# Nanobody design against ribosomal protein uL23

The target was large ribosomal subunit protein uL23 from Gemmatimonadota.

Target sequence: MSSLYRTIVRPLITERTSAAYQDRGEYTFEVAPDATKLNIKEAVERLFGVKVTGVWTSIARGKARRVGQSIGRRPHTKKAIVKLRDGDTIAIFEG

Starting nanobody, numbered sequentially along the chain: EVQLVESGGGLVQPGGSLRLSCAASGFSFLEGYLIGWVRRAPGKGEELVARIHPIFDITSYADSVKGRFTISADISKNTAYLQMNSLRVEDTAVYYCARIPPRARGGRITYDYWGQGTLVTVSS

This is the structural model for those sequences.
């Protein structure tokens, strides 16, 4: 159970991602940077009791920013868009 | 032997506050279930007033209670809470704690275990 939450960091619920799941059945998560598409598929299926039919990933590089007198960079974030079998939805995304 | 035990109901004047508790046993909040508070009033149907995913700390509220009610969870105590502020006569109901499986069907959430309910009466 805890390793699955290392793979799936958090669901991303925004205006844009809400439109994606409402319109296309596509659910967006922040995932571990080293997670593979297979890792993500298995984690979503186990965590939410659903069947995944597609996974797409993207990585956003952290941007430099000032912290006091030093320059830092936010960590890279990896996102996954997950498509579910027809009829399956995830309760956390429902209104 | 999943159990949900509510407490904290009672009689309160309009504008007052109550805090409901839902102690869970037979499962852990780490298992990915959501916890919801559902109320029933005479002559009215069921209303899901609040729910929470304890791990991700993601909440939602019915429009009728938004801004007045706050749901929270304490994973270490395996307990969920509903803080009810600015109570109105219309909030009078039996409040149930319910467990919600993480999978929904066609956008409909389900409730697989229920507590016994706790009565909240807001007198006018």
């Amino acid at each position: 159970m805890s390793s699955l939450y290392r793979t799936i960091v958090r669901p991303l619920i925004t205006e844009r991602t809400s439109a994606a799941y409402q319109d296309r059945g596509e659910y967006t998560f922040e995932v571990a940077p080293d997670a593979t598409k297979l890792n993500i598929k298995e984690a979503v299926e186990r965590l939410f009791g659903v069947k995944v039919t597609g996974v797409w990933t993207s990585i956003a590089r952290g941007k430099a920013r000032r912290v006091g007198q030093s320059i830092g960079r936010r960590p890279h974030t990896k996102k996954a868009i997950v498509k579910l079998r027809d009829g399956d939805t995830i309760a956390i995304f429902e209104g | 032997e999943v159990q949900l035990v509510e407490s904290g109901g009672g009689l309160v004047q309009p504008g007052g506050s109550l805090r409901l508790s839902c102690a869970a046993s037979g499962f852990s909040f780490l298992e990915g279930y959501l916890i919801g508070w559902v109320r029933r009033a005479p002559g009215k149907g069921e209303e899901l007033v609040a729910r929470i995913h304890p791990i991700f700390d993601i909440t939602s509220y019915a429009d009728s209670v938004k801004g007045r009610f706050t749901i929270s969870a304490d994973i270490s105590k395996n307990t969920a809470y509903l803080q009810m502020n600015s109570l109105r006569v219309e909030d009078t109901a039996v409040y149930y704690c319910a467990r919600i499986p993480p999978r929904a069907r066609g956008g409909r959430i389900t409730y697989d275990y229920w507590g016994q309910g706790t009565l909240v009466t807001v007198s006018s």

All structures and binding effects described here were predicted by computation, not measured in a laboratory.

## 1. Ala104Gln

In the binder's CDR3, Ala104 lay against target Thr89 and Ala91 and hydrogen-bonded to Thr89 through its backbone. The glutamine mutant came out behind the starting design in the prediction and was dropped. It could not be placed reliably on the target, possibly because the longer side chain lacked room.

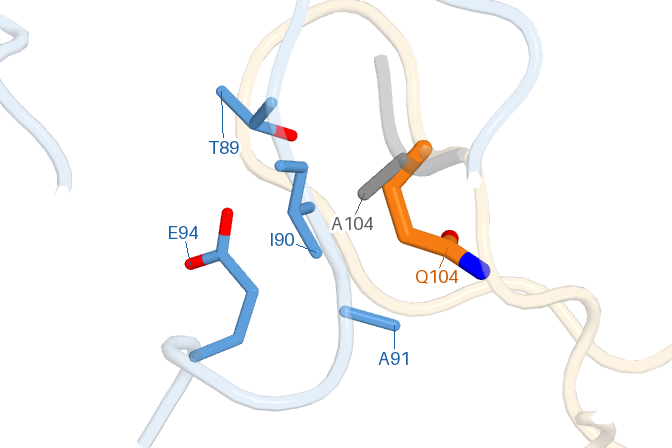
Ala104Gln, with the old side chain in gray, the new one in orange, and target Thr89, Ile90, Ala91 and Glu94 in blue. Dashes in these pictures mark polar contacts in a single prediction; the text goes by what most predictions agree on, which may be fewer bonds.

## 2. Leu30Glu + Ile58Val

Leu30 in CDR1 grazed target Met1 and Tyr5, while Ile58 in CDR2 rested on target Pro11, Ile13 and Ile92. Predicted affinity increased with the two replacements, making this the best design so far. Glu30 contacted Met1 and formed a backbone hydrogen bond to Tyr5, while Val58 kept Ile13 and Ile92 but lost Pro11. The new bond may have helped, but neither replacement could be credited alone.

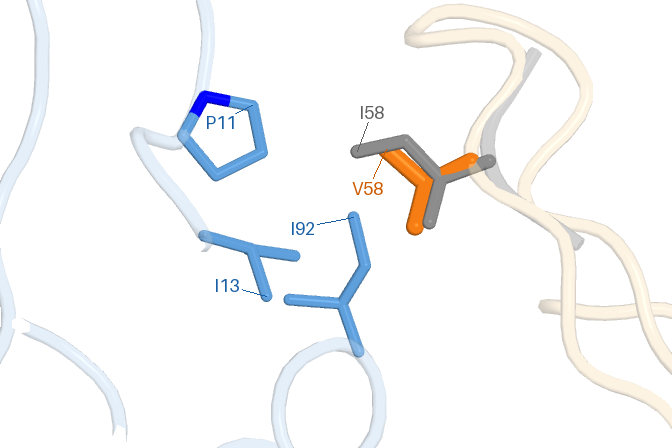
Ile58Val beside target Pro11, Ile13 and Ile92.

## 3. Gly106Arg

Gly106 in CDR3 shared a backbone hydrogen bond with target Gly87. The arginine mutant was a better predicted binder and was carried forward. Arg106 kept the bond and also leaned against Gly87. The added contact probably helped, as may a positive charge near the target's acidic Asp86 and Asp88.

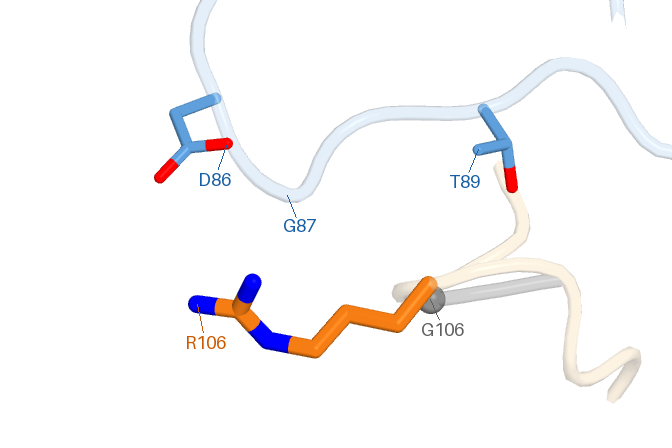
Gly106Arg with target Asp86, Gly87 and Thr89.

## 4. Arg51Ile

Arg51 in CDR2 hydrogen-bonded to the backbone of target Ala91 and Glu94 and lay against the latter. With isoleucine, predicted affinity decreased, so arginine stayed. Ile51 made no lasting target contact, and binder Glu30 lost its bond to Tyr5. Binder Ser60 gained contact and a hydrogen bond with target Gly95, apparently too little to replace arginine's long reach and hydrogen-bond donors.

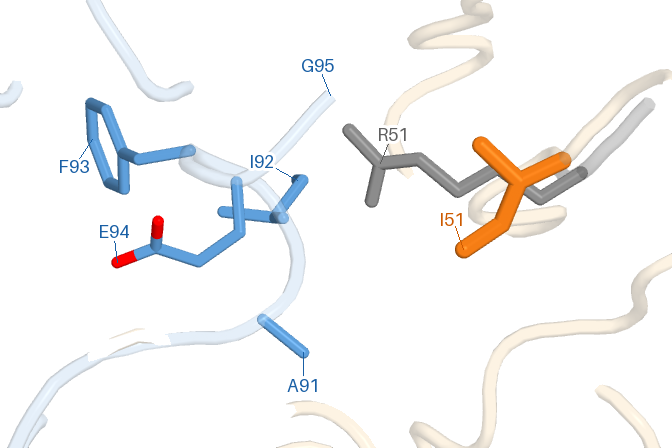
Arg51Ile and the target stretch from Ala91 to Gly95.

## 5. Val58Ile + Arg103Pro

Binder Val58 touched target Ile13 and Ile92. Arg103 in CDR3 bonded backbone to backbone with target Phe48, lay over Gly49 and Val50, and formed a salt bridge with Asp88 despite the nearby target Arg85. The mutant came out far behind in the prediction and was discarded.

No dependable binding arrangement emerged. Proline was the likelier cause, since it lacks both a charge and a backbone NH, and Ile58 had been accommodated in the starting design. The two replacements were not tested separately, however.

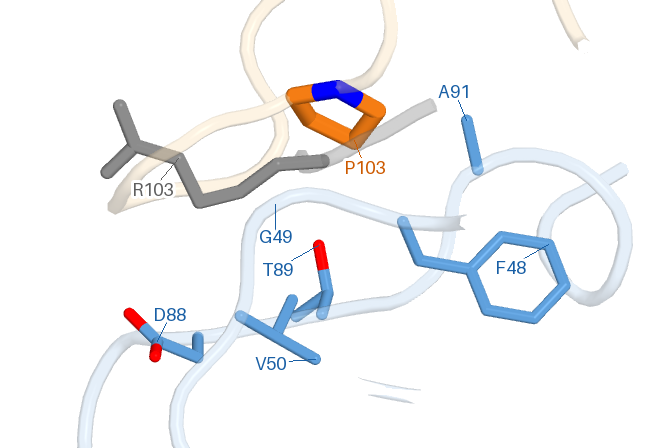
Arg103Pro near target Phe48, Gly49, Val50 and Asp88.

## 6. Pro102Val + Arg105Gln

In CDR3, Pro102 sat on target Phe48 and shared a backbone hydrogen bond with Ala91, while Arg105 only brushed target Gly87 and Thr89. Predicted affinity decreased sharply, and neither replacement was kept.

Val102 preserved proline's contacts and Gln105 still brushed Thr89. Elsewhere, binder Arg103 lost its bond to Phe48, Glu30 its bond to Tyr5, and Arg106 its packing against Gly87. Losing proline's rigidity or arginine's charge may have shifted the loop.

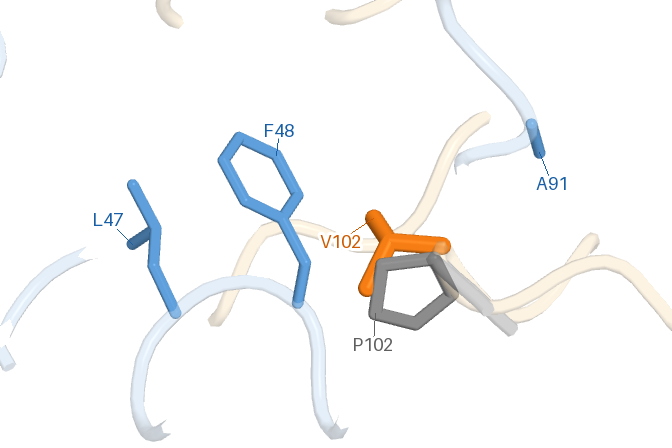
Pro102Val with target Leu47, Phe48 and Ala91.

## 7. Glu31Asp

Glu31 in CDR1 made only glancing contact with target Met1 and Tyr5. Predicted affinity was essentially unchanged with aspartate, and Glu31 remained. Asp31 touched the same residues just as lightly, suggesting that shortening this peripheral acid mattered little.

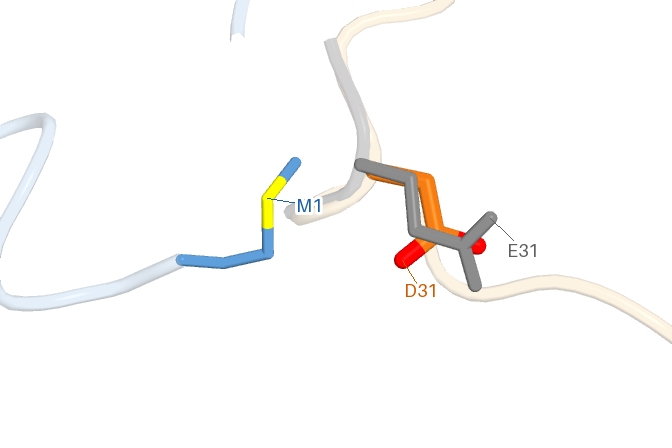
Glu31Asp next to target Met1.

## 8. Leu34Gly

Leu34 in CDR1 just reached target Ala91 and Ile92. The glycine mutant was a poorer predicted binder and was set aside. Gly34 had no persistent contact with the target. So little direct contact was lost that the cause may have been weaker support for the binding loops.

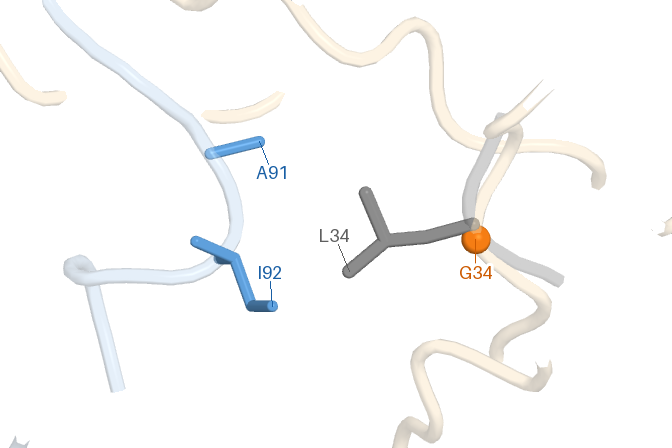
Leu34Gly opposite target Ala91 and Ile92.

## 9. His53Phe

His53 in CDR2 rested against target Ile92. Phenylalanine came out behind in the prediction, so histidine was retained. Phe53 reached both Phe48 and Ile92, and binder Leu34 settled against Ile92. However, binder Phe56 traded Phe48 and Ile92 for target Leu47, and Val58 lost target Ile13. The larger ring seemed to gain contact at its neighbors' expense.

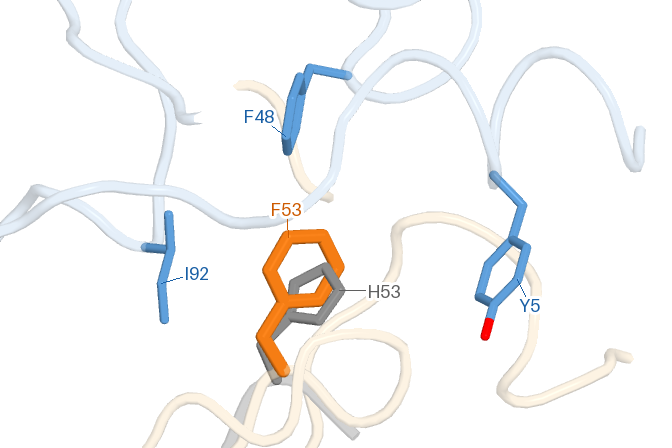
His53Phe among target Tyr5, Phe48 and Ile92.

## 10. Phe56Asn

Phe56 in CDR2 nestled among target Tyr5, Val9, Arg10, Pro11, Phe48 and Ile92. Asparagine gave a far poorer predicted binder, which was not kept. The mutant had no trustworthy placement on the target, probably because a small polar amide could not cover this largely hydrophobic patch as the ring had.

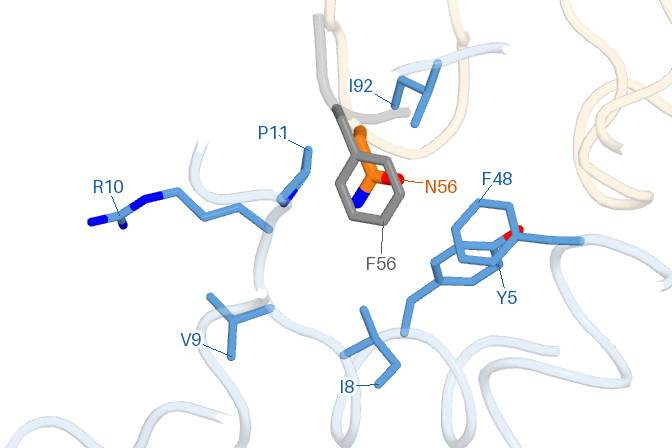
Phe56Asn with target Tyr5, Ile8 to Pro11, Phe48 and Ile92.

## 11. Ile55Trp

Ile55 in CDR2 lay against target Tyr5. The tryptophan mutant came out ahead in the prediction and became the best design so far. Trp55 also met Tyr5, perhaps offering it a broader, aromatic face. Farther away, binder Arg106 gained a salt bridge with target Asp86, which may have contributed, while Ala104 stopped packing against Thr89.

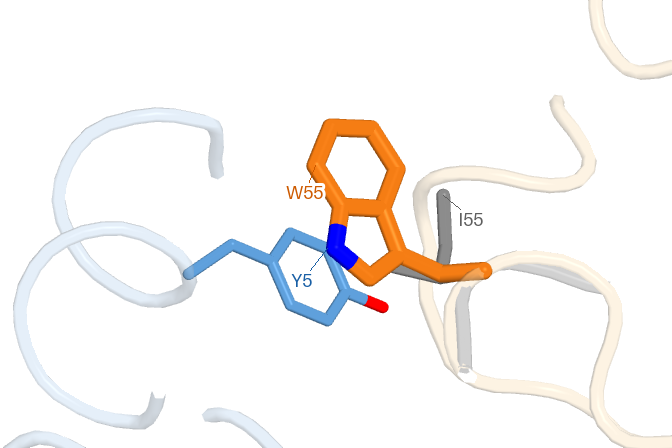
Ile55Trp beside target Tyr5.

## 12. Gly107His

The backbone of Gly107 in CDR3 hydrogen-bonded to target Thr89. Histidine came out about level in the prediction, so glycine stayed. His107 kept that bond, touched target Tyr21, Thr89 and Glu94, and hydrogen-bonded to Glu94. Binder Arg51 added a bond to the Ile92 backbone, and Ala104 regained its Thr89 packing. The cost of removing water from polar groups may have offset these gains.

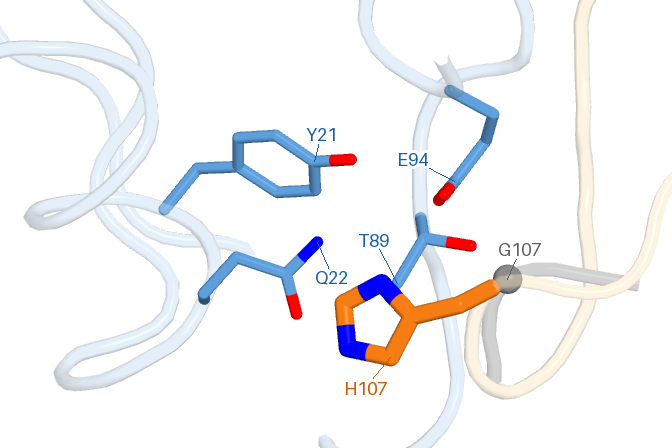
Gly107His with target Tyr21, Gln22, Thr89 and Glu94.

## 13. Arg103Lys

Binder Arg103 still bonded to the backbone of target Phe48, covered Gly49 and Val50, and paired with Asp88 close to Arg85. Lysine left predicted affinity about the same and was not adopted. Lys103 reproduced all these interactions, and binder Ala104 again lay against Thr89. Either long, positive side chain appeared to suit the site.

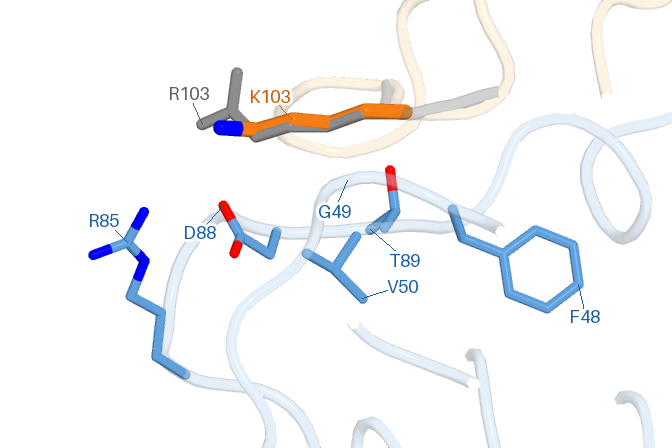
Arg103Lys near target Phe48 to Val50, Arg85 and Asp88.

## 14. Ala104Ile

Binder Ala104 touched target Ala91 and held Thr89 through backbone hydrogen bonds. Predicted affinity decreased with isoleucine, and alanine was kept. Ile104 preserved the bonds and spread over Thr89, Ala91 and Glu94, but binder Arg106 lost its salt bridge to Asp86 and both its bond and packing with Gly87. Together with the glutamine mutant, this suggested that bulk here unseated the loop.

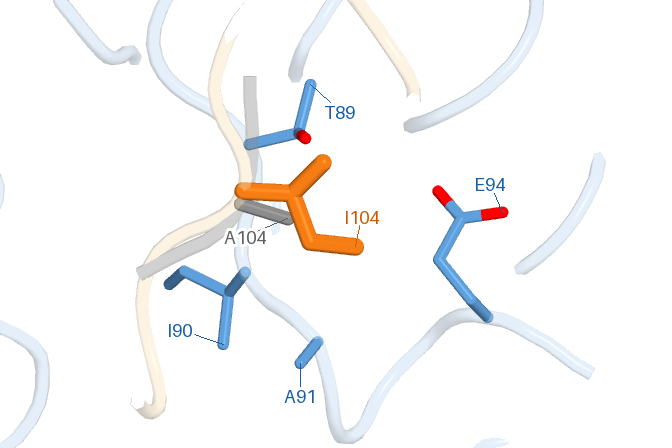
Ala104Ile alongside target Thr89, Ile90, Ala91 and Glu94.

## 15. Val58Trp

Binder Val58 contacted target Ile13 and Ile92. The tryptophan mutant was a poorer predicted binder than the best design so far and was dropped. Trp58 reached only the same partners. Binder Gly32 gained a backbone bond to target Tyr5, His53 met Tyr5 and Ala104 lay against Thr89, but Leu34 lost Ala91 and Arg106 its bridge to Asp86. Fitting the large ring may have shifted the binder unfavorably.

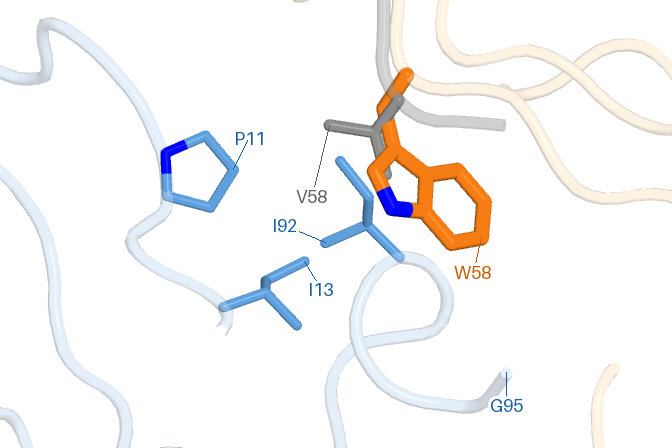
Val58Trp with target Pro11, Ile13, Ile92 and Gly95.

## 16. Leu34Met

In the best design so far, binder Leu34 rested on target Ala91. Methionine gave a comparable predicted binder, and leucine remained. Met34 reached Ile92 as well as Ala91, and binder Ala104 settled against Thr89, but Arg106 lost its bridge to Asp86. These changes may have canceled out.

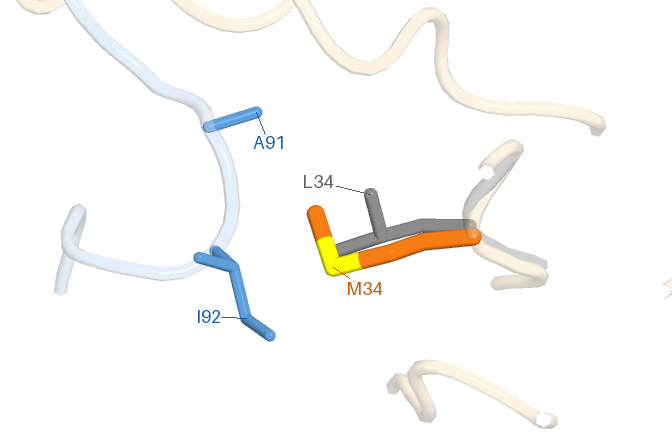
Leu34Met opposite target Ala91 and Ile92.

## The best design and what the target favored

The best design overall carried Leu30Glu + Ile55Trp + Ile58Val + Gly106Arg. It came out far ahead of the starting design in the prediction, with a confidently modeled interface.

Final sequence: EVQLVESGGGLVQPGGSLRLSCAASGFSFEEGYLIGWVRRAPGKGEELVARIHPWFDVTSYADSVKGRFTISADISKNTAYLQMNSLRVEDTAVYYCARIPPRARRGRITYDYWGQGTLVTVSS

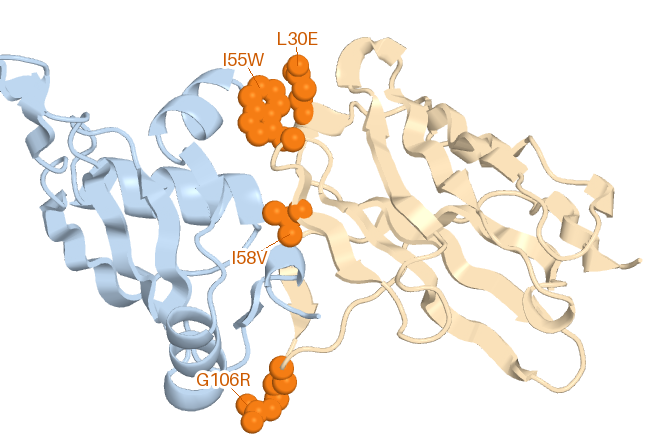
The whole final complex, with the target in pale blue, the binder in pale orange and side chains that differ from the start as orange spheres.

In the binder's CDR2, the predictions favored hydrophobic cover for target Tyr5, Pro11, Ile13, Phe48 and Ile92: an aromatic ring at 56, tryptophan at 55 and a compact aliphatic residue at 58. Valine there was favored only jointly with Glu30. Arg51 supplied hydrogen bonds to the target backbone, histidine was preferred to phenylalanine at 53, and CDR1 position 34 accepted leucine or methionine.

In CDR3, they favored backbone hydrogen bonds to target Phe48, Gly87, Thr89 and Ala91, with a small alanine at 104. Positive side chains suited the acidic stretch: arginine or lysine at 103 for target Asp88, and arginine at 106 near Asp86.

The predictions argued against bulk at binder 104 or 58, a small polar residue at 56, isoleucine at 51 and glycine at 34. Proline at 103 and the loss of Pro102 or Arg105 were also suspect, though seen only in double mutants. Extra contacts alone did not ensure higher predicted affinity, especially when they displaced existing ones.